Biochemist: The target is the Bacteroidales ubiquinone/menaquinone biosynthesis C-methyltransferase UbiE: MNTENKLIVDFDFQLVINFFAGISSQGPGGEKETLRALSFLDNTSSKIKIADLGCGTGKQTEIIASNIDCEITAVDIAPKMIEGLNKRIKKKNLTNKVKGLVASMCELPFKKNEFDVIWAEGSIYHIGFEKGLKEWKQYLKPNGYMAITECCWLSNQRPKDSSFITENVSEIDMISTKLKIIEDCGYKPIAHFILPEYTWIENYYSIAKPRLQPFLQENNYSLAAKDFVERMEQEIEYYQTNKEYFGYVFFIFKNI

The starting nanobody, numbered sequentially, is: QVQLQESGGGLVQAGGSLRLSCTTSGRIYTGSIISWFRQAPGEEREFVGAIRGSGKSADYADSVKGRFTISRDNAKNTFYLQMNSLKTEDTAVYYCAANVRTWENRFRGEVYWGQGTQVTVSS

Structure prediction before any mutation:
Amino acid sequence: MNTENKLIVDFDFQLVINFFAGISSQGPGGEKETLRALSFLDNTSSKIKIADLGCGTGKQTEIIASNIDCEITAVDIAPKMIEGLNKRIKKKNLTNKVKGLVASMCELPFKKNEFDVIWAEGSIYHIGFEKGLKEWKQYLKPNGYMAITECCWLSNQRPKDSSFITENVSEIDMISTKLKIIEDCGYKPIAHFILPEYTWIENYYSIAKPRLQPFLQENNYSLAAKDFVERMEQEIEYYQTNKEYFGYVFFIFKNI
Amino acid sequence: QVQLQESGGGLVQAGGSLRLSCTTSGRIYTGSIISWFRQAPGEEREFVGAIRGSGKSADYADSVKGRFTISRDNAKNTFYLQMNSLKTEDTAVYYCAANVRTWENRFRGEVYWGQGTQVTVSS
């Protein structure tokens, strides 16, 4: 047991979790984009089972549950994210459609061929893109769908300081490379589309940025809180300067 | 992968000064936290102080506040622990550690430790 590591890591972990659990969105995304991804599924006229992996406080979970006849198992490793999900779902009267589960997406308690759809907005990097596609395949029915967002280069052009993003997003690659991985893992690509900049700026950064100063005050300007705020400010500035080069891409593909 | 190596330890008389270095290999983001810890024989490892990777601010344990200063080289691969007004109670193995956070591990980060350097303060 390493008590020093536990104190540093656990304090930083809880601090970051508290920040993100306290805001309505934990990453780039949008209702229009979630609905557009849903529109590529060919069997939503009857009740389907969905796993929403890395759900956060469930913004996309609510959207899905409100628009199709489904059962959703929404998974996050952080209990506070599931607490936020449960509050959202109760407020919207969706408790008969959505069940929160605290679990690791690397070790899911699902049975073979359980789900019609596996959904992961901005979360597959926690297991790895290719690894997630291979390991989650067992839980997806034949002819079931995956819908995921992944950070990609948007062209062959690169920002001057591309090392910043490649060090922060180790699997960033071209859309074409991600499509080849999807095919090589035994899926049929159905559609993909680039998330527009408002999904980053309006739906994520504009919500997070006003919380940064109160967050410092609530944490007594601790070194960890200052570090987190500096990281967030750097991320926001980097995106605003370099948004033409990279972004999130929604991929929709079918298990074959 | 981040690797950390301390240097600059040695023997010094009480009241003296010593400067330790922590040299990093691999990328330390400005948002990483670099910490110094120490461990005396038969005791648990104790916090000495920490600095943000940017060098903008630092915190210290009460026992060293006013005597020790953490700083960063402008060349950005080296961090220092300046120890002044040393006491025999400061005798310990000194370790640097880094908690490195990326967008992929922003919640937990990843902690790296150096191997340590001995500081001995004689009366």

Structural biologist: All structures and outcomes here come from computational prediction, not from an assay.

Biochemist: The binder's CDR3 Glu104 touches target Tyr125, Asn168 and Val169 and hydrogen-bonds to Ser170. Does p.Glu104Tyr undermine what our starting template does well?

Structural biologist: Yes, predicted binding falls sharply. The mutant cannot be placed reliably, but tyrosine probably cannot reproduce the carboxylate's hydrogen bonds.

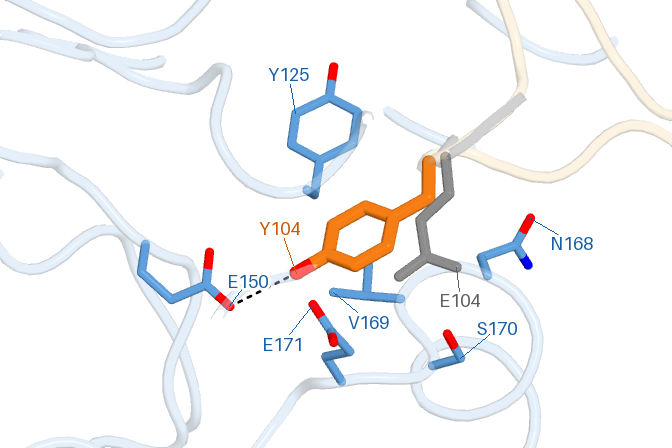
Replacement p.Glu104Tyr near target Tyr125 and Ser170, with the old side chain gray, the new orange and target residues blue. Here and below, any dashes link polar atoms that lie close in one sampled model; the text goes by what most predictions agree on, which may be fewer bonds.

Biochemist: Binder Ser32 makes a backbone hydrogen bond to target Asp227, while Trp103 nestles against target Phe164, Ile165, Val169 and Phe246. Does p.Ser32Thr with p.Trp103Arg bind more tightly than the template?

Structural biologist: No, predicted binding is weaker, and the arrangement is uncertain. A charge in that hydrophobic patch is a plausible cause, though neither replacement is isolated.

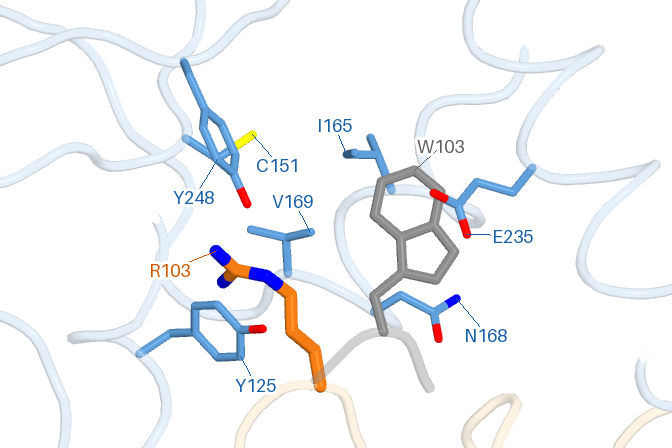
Replacement p.Trp103Arg near target Ile165 and Val169.

Biochemist: Binder Thr30 grazes target Glu230 and Gln234; Arg106 meets target Phe20, Tyr204 and, through a salt bridge, Glu235. Is binding gained or reduced with p.Thr30Arg and p.Arg106Asp?

Structural biologist: Reduced, in the prediction. No dependable structure emerges; aspartate might repel Glu235, but either replacement could contribute.

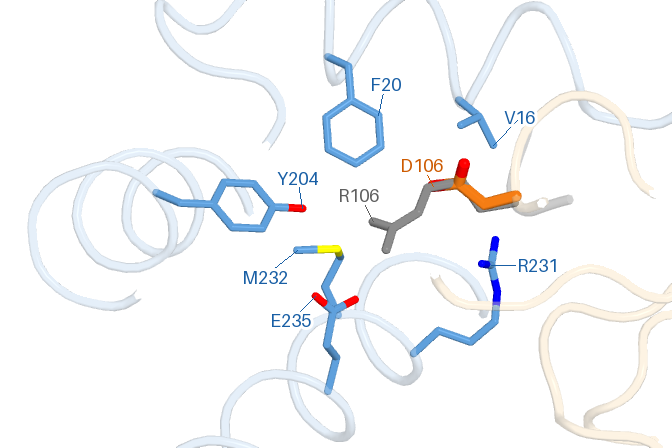
Replacement p.Arg106Asp near target Tyr204 and Glu235.

Biochemist: CDR3 Arg101 forms salt bridges with target Asp12 and Asp227 and a backbone hydrogen bond to Arg231. Would p.Arg101Ile be a gain or a loss?

Structural biologist: A predicted gain, so this becomes the template. Isoleucine keeps the backbone bond and lies against target Phe13 and Arg231. Nonpolar packing apparently suits this spot better than charge pairing.

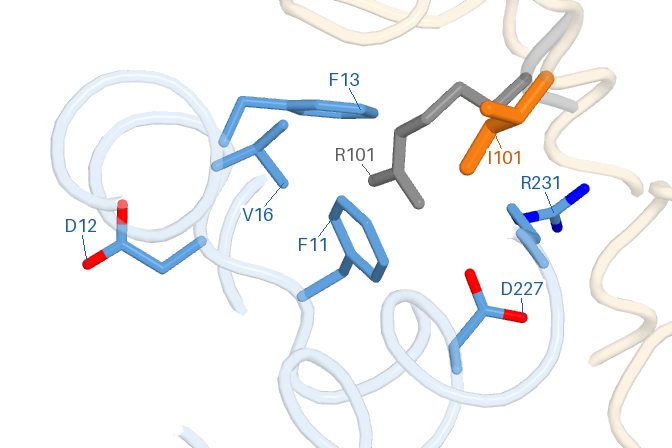
Replacement p.Arg101Ile near target Phe13 and Arg231.

Biochemist: Binder Ser35 skims target Ile8 and Val9, and Asp59 skims target Leu223. Do p.Ser35Asn and p.Asp59Leu undermine the template?

Structural biologist: No, the mutant is predicted to keep pace. Asn35 meets Val9 and Leu59 meets Ile8 and Leu223, without evident benefit, so the template stays.

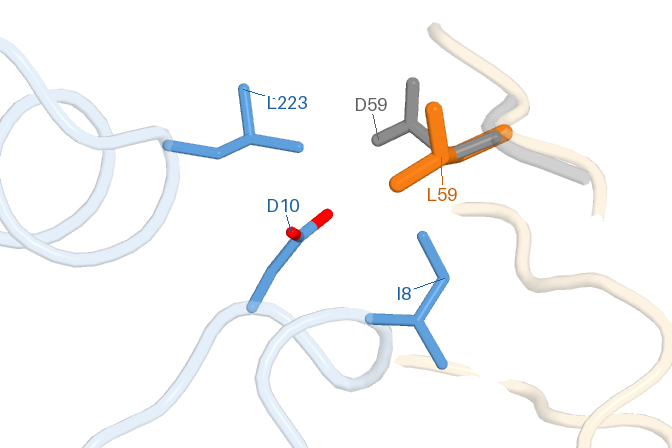
Replacement p.Asp59Leu near target Ile8 and Leu223, with the old binder overlaid on the new pose.

Biochemist: Binder Ala50 brushes target Leu223; Arg106 now contacts target Val16, Phe20 and Glu235. Do p.Ala50Gly and p.Arg106Asn tighten binding?

Structural biologist: No, computed binding is weaker. Gly50 makes only glancing contacts, and Asn106 scarcely reaches Val16. Losing arginine's reach and salt bridge may explain it, although glycine could share the blame.

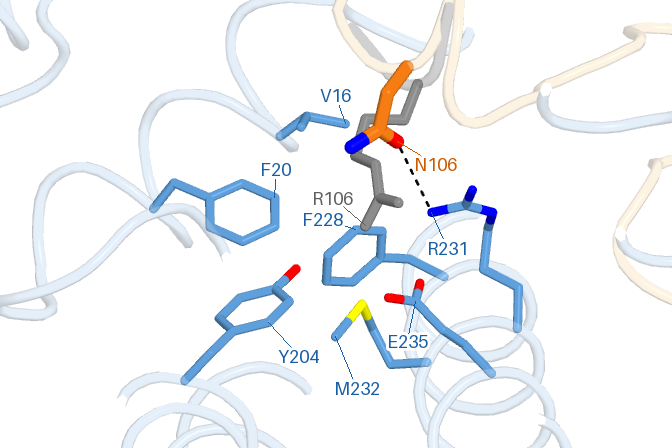
Replacement p.Arg106Asn near target Val16, Phe20 and Glu235.

Biochemist: CDR3 Asn99 lightly touches target Val9 and Phe13. Is binding gained or reduced with p.Asn99Leu?

Structural biologist: Gained, as modelled, and the template takes it on. Leucine settles against target Ile8, Phe11 and Phe13, a greasy cluster that probably prefers hydrocarbon to a polar amide.

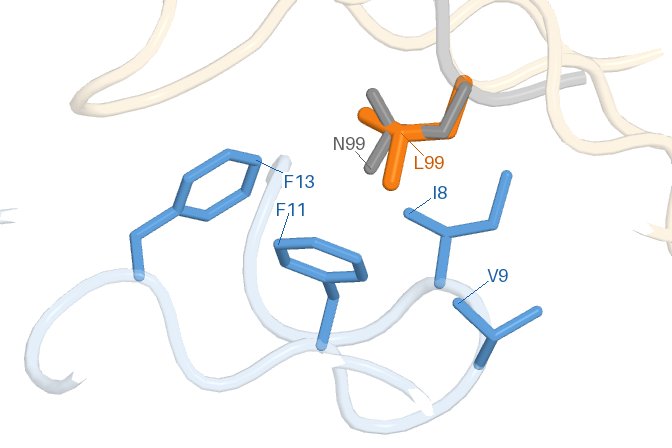
Replacement p.Asn99Leu near target Ile8, Phe11 and Phe13.

Biochemist: In CDR3, Phe107 rests on target Val16, Ile17, Phe20 and Met81, while the binder's Glu110 has no steady partner. Would p.Phe107Ile with p.Glu110Asn be a gain or a loss?

Structural biologist: A large predicted loss. Ile107 retains only Ile17, and Asn110 stays unengaged. Lost aromatic packing may matter, but so may the removed charge.

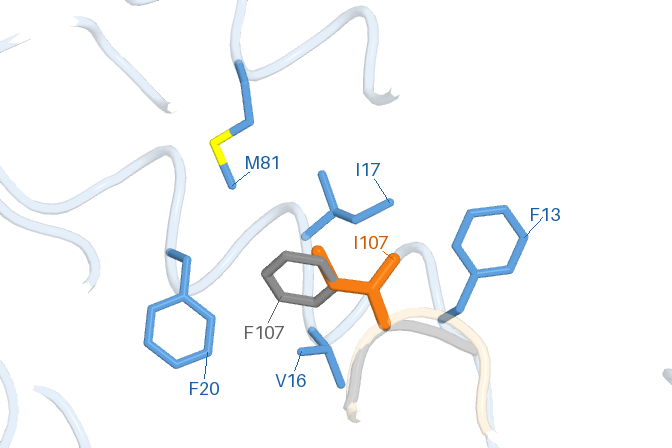
Replacement p.Phe107Ile near target Ile17, Phe20 and Met81.

Biochemist: Binder Trp103 covers the target patch around Phe164 and Ile165. Does p.Trp103Phe undermine the template?

Structural biologist: Yes, binding is expected to suffer. Phenylalanine keeps target Phe164, Glu235 and the backbone bond to Asn168, but loses Ile165, Val169 and Phe246. The smaller ring seems unable to span the patch.

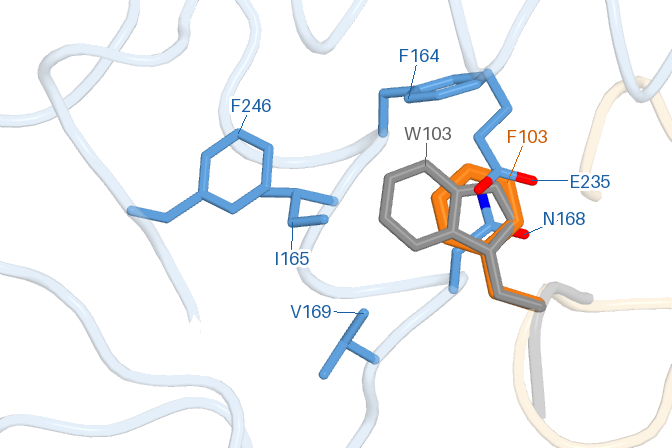
Replacement p.Trp103Phe near target Phe164, Ile165 and Phe246.

Biochemist: CDR2 Arg52 forms a salt bridge with target Glu230, and binder Phe107 still lies against the target's Val16 to Phe20 helix and Met81. Does p.Arg52Thr with p.Phe107Gly bind more tightly?

Structural biologist: Yes, by prediction, making it the template. Thr52 fits against target Leu223 and Asp227 and hydrogen-bonds to Glu230, while neighbouring binder Gly53 gains a backbone bond to Asp227. Gly107 merely grazes target Phe11. Closer CDR2 packing may outweigh the missing ring, though the effects aren't separated.

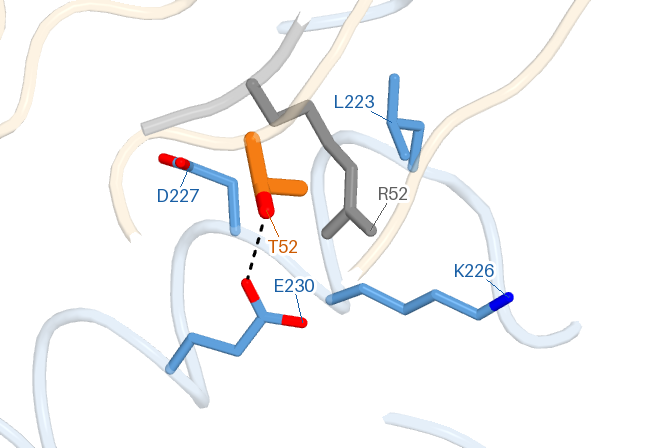
Replacement p.Arg52Thr near target Leu223, Asp227 and Glu230.

Biochemist: CDR3 Thr102 just reaches target Glu167 and Asn168. Is binding gained or reduced with p.Thr102Gln?

Structural biologist: Predicted binding is reduced. Glutamine makes the same faint contacts, and binder Val111 loses target Asn5. The contacts offer no clear explanation.

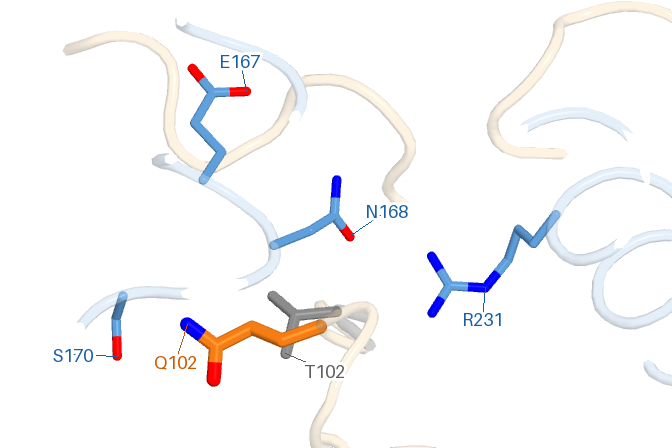
Replacement p.Thr102Gln near target Glu167 and Asn168.

Biochemist: Binder Gly107 brushes target Phe11, and Val111 leans on target Asn5 and Ile8. Would p.Gly107Phe with p.Val111Thr be a gain or a loss?

Structural biologist: A computed gain, and both enter the template. Phe107 recovers target Val16, Ile17, Phe20 and Met81, while Thr111 has no lasting contact. The restored ring is a plausible reason, but threonine's share is unknown.

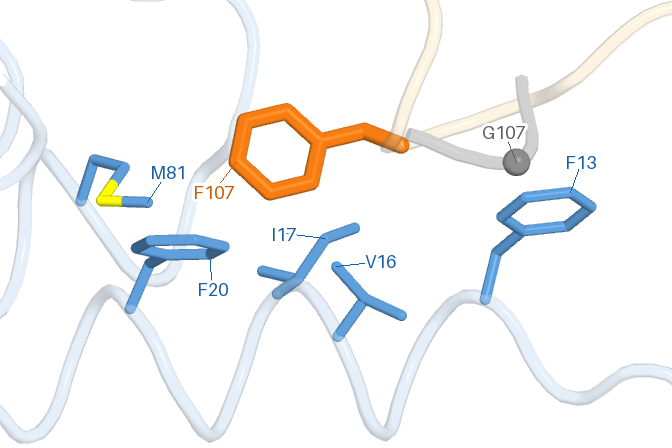
Replacement p.Gly107Phe near target Val16, Phe20 and Met81, with the old binder overlaid on the new pose.

Biochemist: CDR1 Ile33 contacts target Asp227, and CDR3 Gly109 skims target Phe13. Do p.Ile33Met and p.Gly109Leu undermine the template?

Structural biologist: Yes, modelled binding weakens. Met33 adds target Leu223 and Leu109 meets target Asp12, but binder Glu104 loses its packing against target Ser170. The extra bulk might shift the loops.

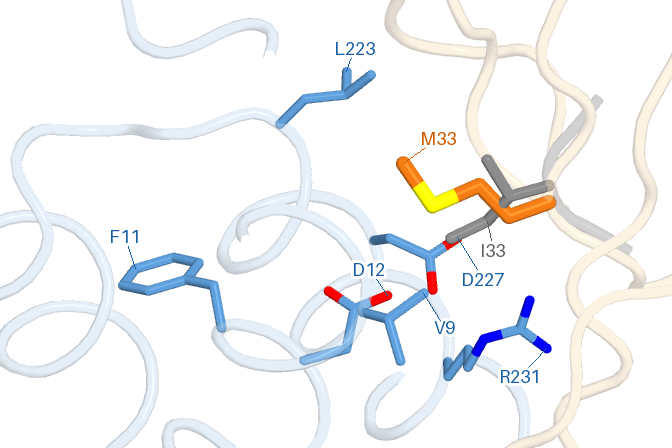
Replacement p.Ile33Met near target Leu223 and Asp227.

Biochemist: Binder Leu99 now only grazes target Val9, while Ile101 holds target Arg231 through packing and a backbone bond. Do p.Leu99Tyr and p.Ile101Gln tighten binding?

Structural biologist: No, it is predicted to weaken. Tyr99 reaches target Phe11, Gln101 touches Arg231 without the bond, and binder Phe107 loses target Met81. One or both positions may prefer aliphatic side chains.

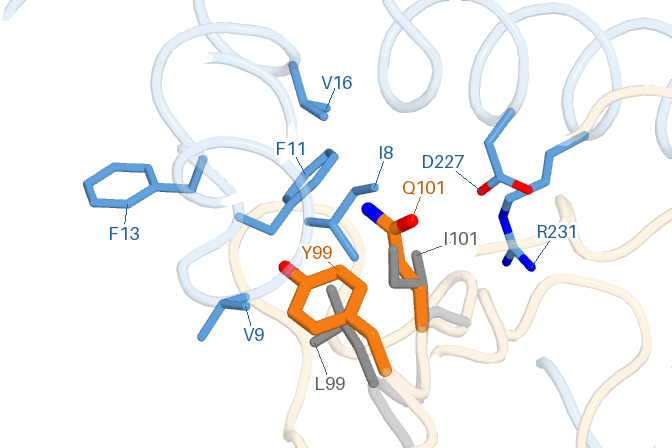
Replacements p.Leu99Tyr and p.Ile101Gln near target Phe11 and Arg231.

Biochemist: Which design is best overall?

Structural biologist: The template carrying p.Arg52Thr, p.Asn99Leu, p.Arg101Ile and p.Val111Thr, predicted to bind far better than the start, with a confidently modelled interface: QVQLQESGGGLVQAGGSLRLSCTTSGRIYTGSIISWFRQAPGEEREFVGAITGSGKSADYADSVKGRFTISRDNAKNTFYLQMNSLKTEDTAVYYCAALVITWENRFRGETYWGQGTQVTVSS

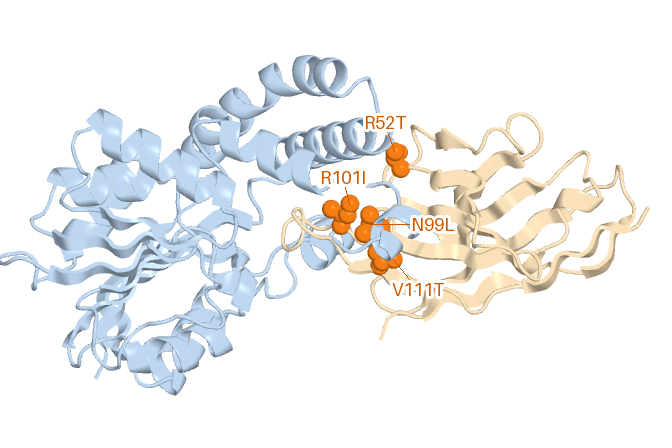
The final complex, with the target pale blue, the binder pale orange and side chains differing from the start as orange spheres.

Biochemist: What does this target want from a binder?

Structural biologist: The predictions favor a CDR3 with Trp103 spanning the target's Phe164 patch, Glu104 hydrogen-bonding to target Ser170, and aliphatic residues at 99 and 101. On the less direct evidence of paired replacements, they also favor Arg106 opposite target Glu235, Phe107 against target Phe20 and Met81, and a compact Thr52 beside target Asp227 and Glu230.

They disfavor a smaller ring at binder position 103, tyrosine at 104, glutamine at 102 and probably losing the positive charge at 106. Extra contacts or salt bridges alone don't ensure better predicted binding.